Scientist: The target is a DUF6314 domain-containing protein from Frigoribacterium: MDTLALLLGRWRVERRVLDHRTGDETVFAGTAVVEEARSGSAPGATYVEDGELSRGEHRSPAGRRLTYHPRPDGALDVRFADGRRFVDLDLRSGAWEAHHPCAPDSYLVETEVVSPTSFVERWTVRGPAKSYDATTTYTRTP

The starting minibinder is: MIIEVDNGKVIVTKGAIEVRDKLGITKIYKDGDADVIAKNGWLYIESPDVTIRVKAKRYIIKR

Colleague: Every structure and every effect on binding here is a computed prediction, not a measurement.

Scientist: The binder's loop residue D49 forms a salt bridge with target R64, pairs its backbone with R65 and rests against F80. Should I worry that D49R might wreck binding?

Colleague: Yes, binding is predicted to worsen sharply, and the variant has no reliable placement on the target. Reversing the charge probably turns attraction to target R64 into repulsion, and the extra bulk may not fit. The starting design remains our reference.

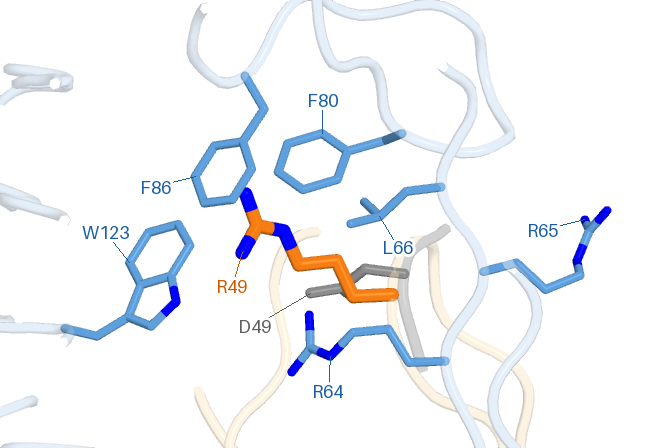
D49R laid onto the reference pose near target R64, R65 and F80, with the old side chain gray, the new one orange and target residues blue. Each close-up shows one of several predicted models, with close polar atoms joined by dashes; the text goes by what most predictions agree on, which may be fewer bonds.

Scientist: Binder I28, on a strand, sits against target L53. Where does I28F fall: stronger binder, weaker binder or no change?

Colleague: A much weaker binder in the prediction, with no dependable bound structure. Phenylalanine is still hydrophobic, so the trouble may be that its ring needs more room than isoleucine does.

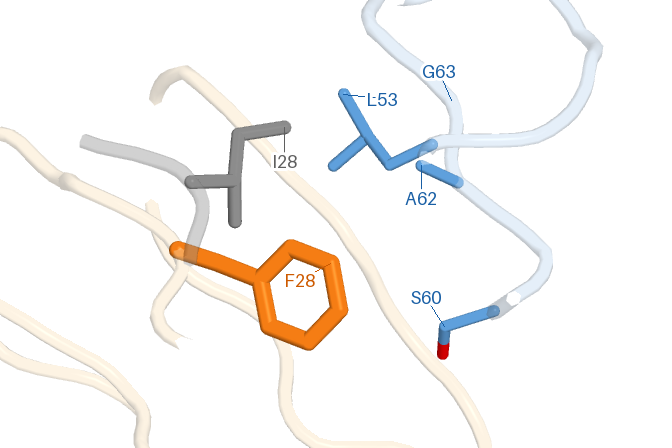
I28F beside target L53, S60, A62 and G63.

Scientist: On another binder strand, I52 nestles against target L53 and A62. What's the verdict on I52V?

Colleague: Neutral, with predicted binding about the same. Valine only grazes target P61 and A62, but it keeps a branched, nonpolar shape, which may be enough here. The reference retains I52.

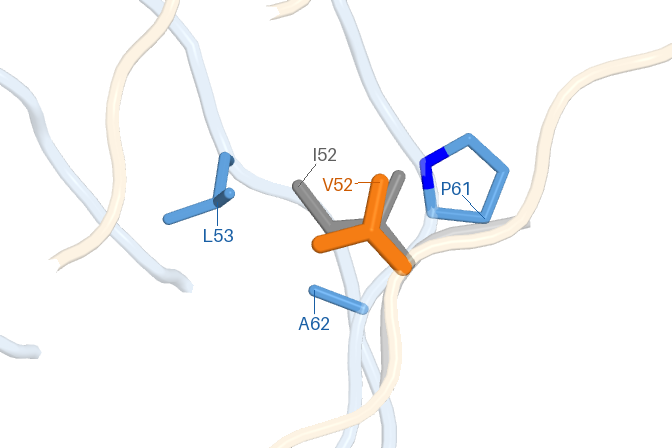
I52V with target L53, P61 and A62.

Scientist: G24, in a binder loop, hydrogen-bonds through its backbone to target H58. Is G24H an improvement or a regression?

Colleague: A large predicted regression, and the binding geometry becomes uncertain. Glycine allows backbone angles that other residues find costly, so histidine may distort the loop.

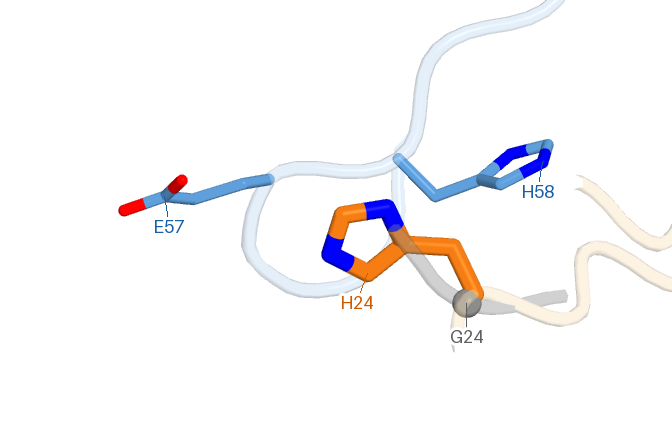
G24H superimposed on the reference pose, with target E57 and H58.

Scientist: The binder's strand residue K27 makes a salt bridge with target D19. K27S: keep or toss?

Colleague: Toss; modelled binding falls steeply, and no convincing complex emerges. Serine is short and uncharged, so losing the charge pair is the likely cause.

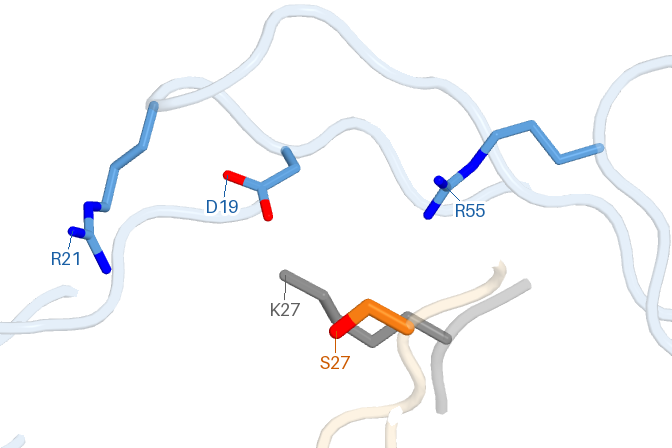
K27S near target D19, R21 and R55.

Scientist: On that same strand, binder Y29 hydrogen-bonds to target D19 and lies against D19, K130 and Y132. I'm worried Y29F might spoil binding. Should I be?

Colleague: No, it's predicted to enhance it. The hydrogen bond goes, but the ring keeps those neighbours and also meets target V17. A hydroxyl must shed water to enter an interface, and this one may not repay that cost. The Y29F variant becomes the reference.

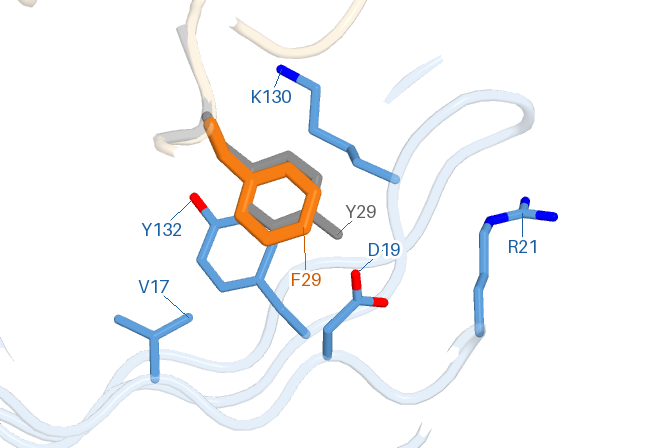
Y29F among target V17, D19, K130 and Y132.

Scientist: In this reference, binder D49 still pairs its backbone with target R65 and touches F80, though it shows no salt bridge to R64. Is D49R stronger, weaker or unchanged in this setting?

Colleague: Far weaker by prediction, again without a trustworthy pose. That suggests more than a lost salt bridge: a long, positive side chain may simply be a poor fit beside target R64 and R65.

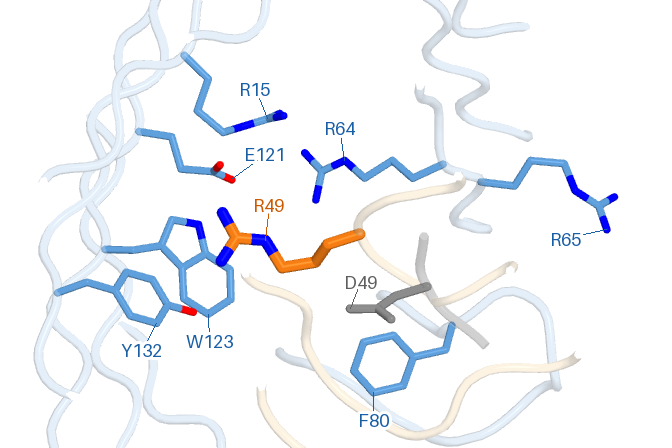
D49R with nearby target residues including R64, R65 and F80.

Scientist: Binder F29 now contacts target V17, D19, K130 and Y132. What's the call on F29M?

Colleague: Unfavourable, with much weaker computed binding and no settled placement. Methionine is nonpolar but flexible, and it probably can't replace the broad, flat face of a ring.

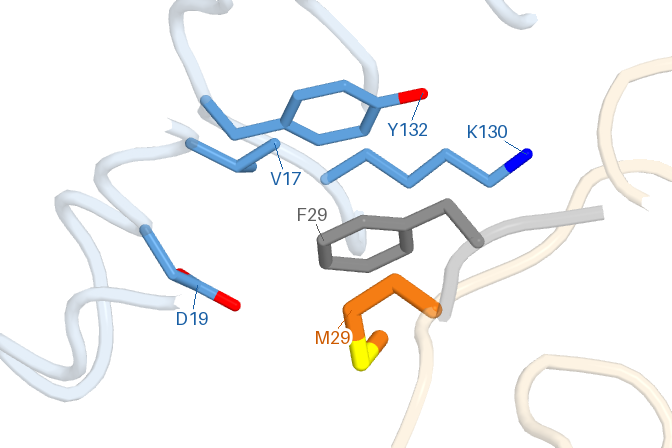
F29M alongside target V17, D19, K130 and Y132.

Scientist: Back to binder G24 and its backbone hydrogen bond to target H58. Does G24N improve on the reference or fall behind it?

Colleague: It's predicted to fall far behind, leaving its contacts uncertain. Asparagine often stands in for glycine in turns, yet it fares poorly, as histidine does. The loop may need glycine's flexibility or lack room for a side chain.

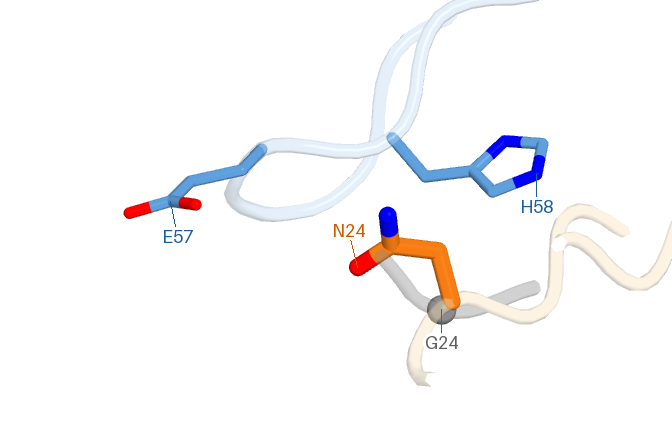
G24N laid onto the reference pose beside target E57 and H58.

Scientist: Binder I28 still leans on target L53. With F29 next door in the binder, do we keep or toss I28F?

Colleague: Toss; expected binding again drops heavily, and the complex is poorly defined. The ring seems to be a misfit whether its neighbour is tyrosine or phenylalanine.

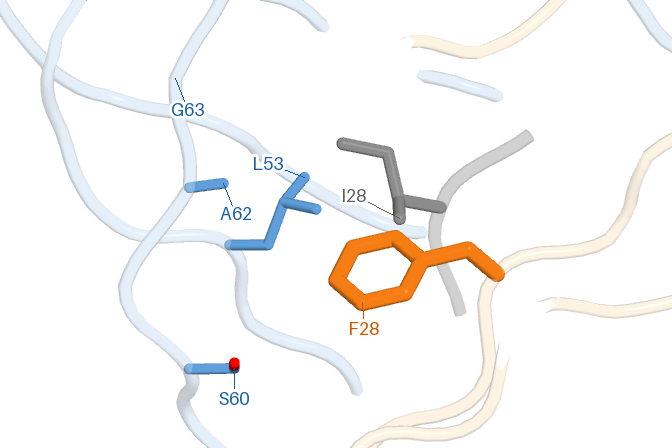
I28F near target L53, S60, A62 and G63.

Scientist: I28S puts a small polar residue at that same contact with target L53. Is there reason to fear for binding?

Colleague: Yes, it's predicted to be far worse, with no credible docking. Serine presumably gives up the hydrophobic contact. Taken with phenylalanine, it suggests that this position needs both nonpolar character and a particular size.

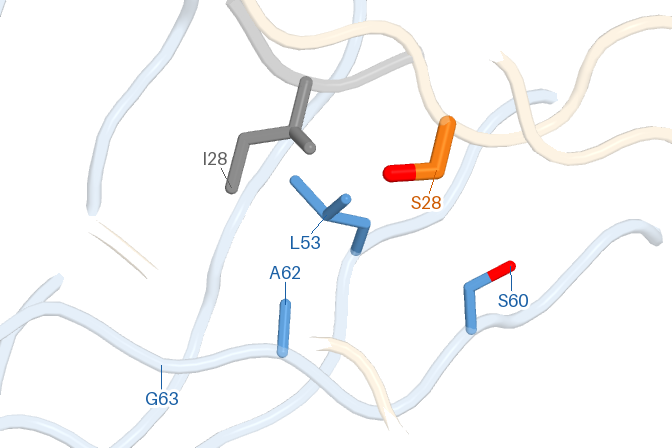
I28S overlaid on the reference pose, with target L53, S60, A62 and G63.

Scientist: The binder's strand residue V50 only brushes target G63 and R64. Sort V50L for me: stronger, weaker or no change?

Colleague: Much weaker, as modelled, and it can't be placed with confidence. Such light contacts don't explain the loss. Valine favours strands, so leucine could disturb the segment where binder D49 and T51 pair with the target's backbone.

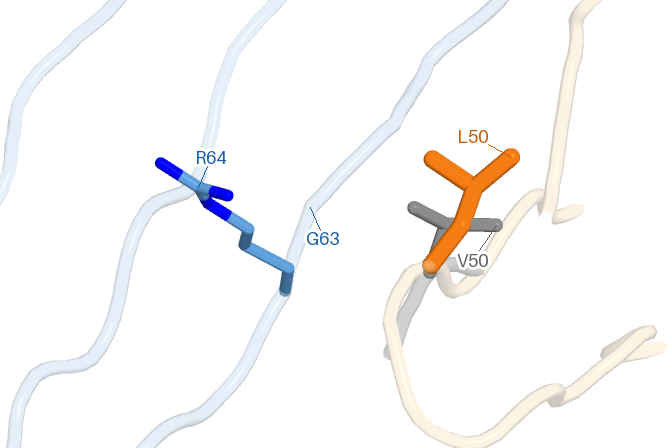
V50L next to target G63 and R64.

Scientist: L23, in a binder loop, makes glancing contact with target E57 and H58. What's the verdict on L23Y?

Colleague: Strongly unfavourable for predicted binding, with no clear bound arrangement. The contacts offer little explanation here either, though a bulky ring might upset the loop or the binder's own packing.

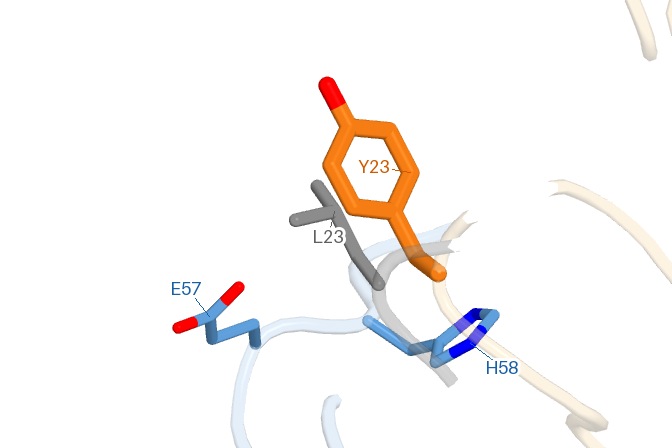
L23Y beside target E57 and H58.

Scientist: F29D puts a carboxylate where the binder's ring meets target V17, D19, K130 and Y132. Is that a step forward or back?

Colleague: A long step back in computed binding, and no reliable contacts can be read. Although target K130 offers a positive charge, D19 could repel the aspartate. As with methionine, losing the ring is a likely cost.

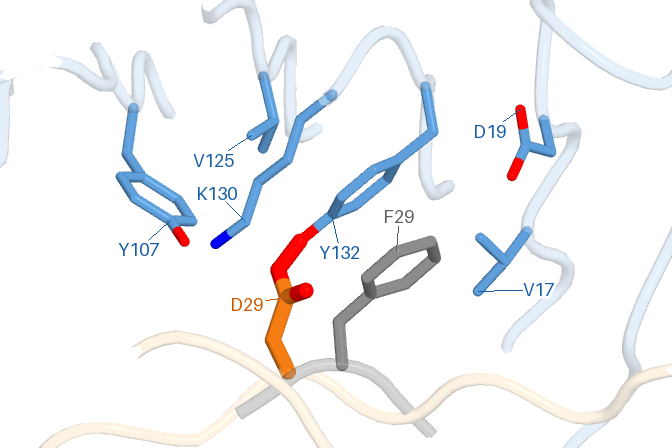
F29D with target residues including V17, D19, K130 and Y132.

Scientist: The binder's loop residue D31 rests on target F80 and forms a salt bridge with R84. Keep or toss D31T?

Colleague: Toss; binding is predicted to suffer badly, and the pose is in doubt. Threonine can hydrogen-bond, but it lacks the negative charge that probably holds this loop against target R84.

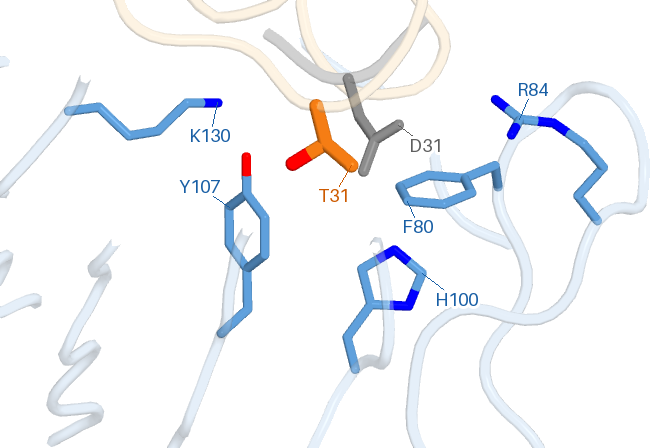
D31T with target residues including F80 and R84.

Scientist: Binder D49 has its backbone bond to target R65 and its contact with F80. Should I be nervous about D49W?

Colleague: Yes, predicted binding worsens, though less drastically than with arginine. There's no dependable pose to show the ring stacking on target F80. Both replacements are large and remove the negative charge, so size, charge or both could matter.

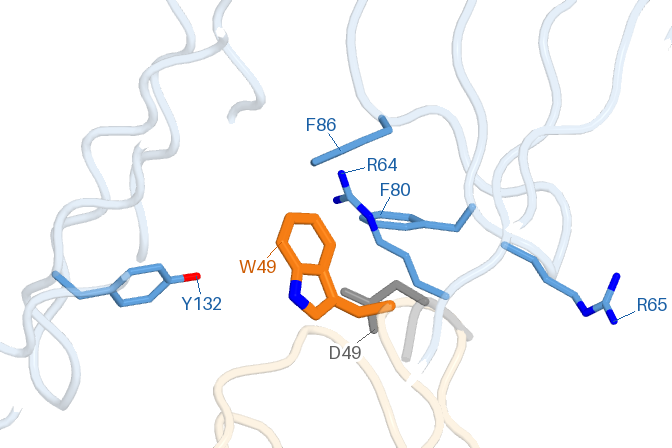
D49W near target R64, R65, F80, F86 and Y132.

Scientist: G15, in a binder loop, just skims target K130. Which bin does G15P go in: stronger, weaker or unchanged?

Colleague: Stronger, according to the prediction. Proline settles against target A129 and K130, and elsewhere binder V50 now presses on target R64. The ring adds contact surface and may stiffen the loop in a useful shape. G15P joins Y29F in the reference.

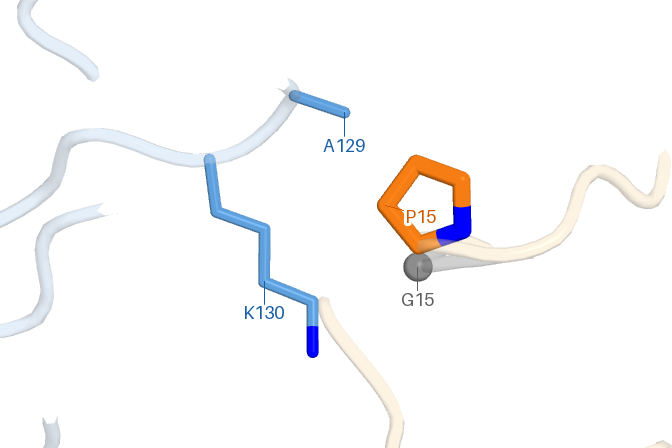
G15P beside target A129 and K130.

Scientist: The binder's strand residue I25 has only faint contact with target R55 and H58. What's the verdict on I25S?

Colleague: Favourable: modelled binding improves. Serine hydrogen-bonds to target R55 through both its backbone and its side chain. Binder T26 also gains packing against target R55 and a backbone hydrogen bond to H58. A small hydroxyl probably suits the arginine better than a hydrocarbon does, letting the strands fit more closely. This mutation is carried forward too.

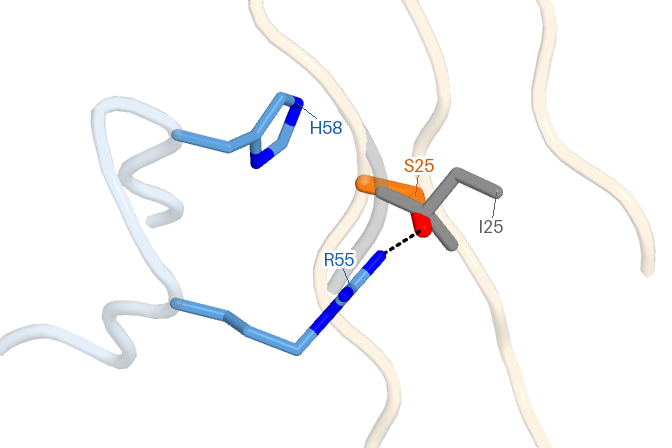
I25S with target R55 and H58.

Scientist: Which design comes out best overall?

Colleague: The one combining G15P, I25S and Y29F. It's predicted to bind far better than the start, with a confidently modelled interface. Its sequence is: MIIEVDNGKVIVTKPAIEVRDKLGSTKIFKDGDADVIAKNGWLYIESPDVTIRVKAKRYIIKR

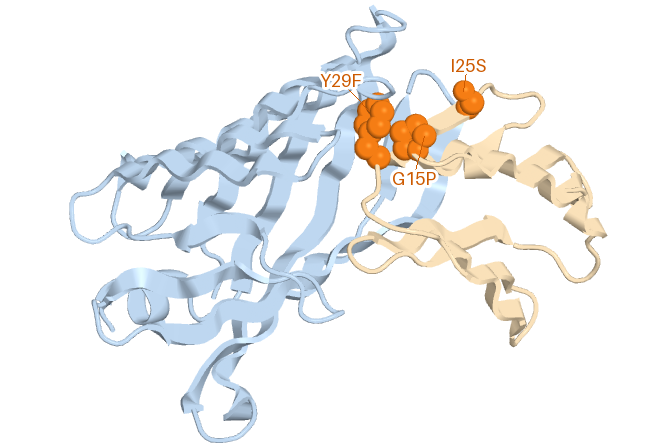
The whole final complex, with the target pale blue, the binder pale orange and the side chains changed by G15P, I25S and Y29F as orange spheres.

Scientist: So what does this target want from a binder?

Colleague: The predictions favour a binder that pairs with the edge of a target strand. The backbones of binder D49, T51 and R53 bond to those of target R65, G63 and P61, respectively, while binder P48 pairs with target A81. Binder V19 and T26 hold target H58, and binder W42 lies against target P61. Of these binder positions, only 49 is tested by mutation.

For packing, they favour a medium, branched hydrophobic residue at binder position 28 against target L53, and an aromatic ring at 29 against target V17, D19 and Y132, with phenylalanine ahead of tyrosine. Binder position 52 accepts isoleucine or valine. Proline at 15 suits the target loop at A129 and K130, and serine at 25 suits target R55.

They also favour matched charges: binder K27 with target D19, binder D31 with target R84, and binder D49 with target R64. The pair between binder R53 and target D50 fits that pattern but is untested.

The predictions argue against removing the charges at binder positions 27, 31 and 49, giving up the ring at 29, or making 28 aromatic or small and polar. They also discourage replacing binder G24 or adding bulk at L23 and V50, so a residue that hardly meets the target is not necessarily free to change.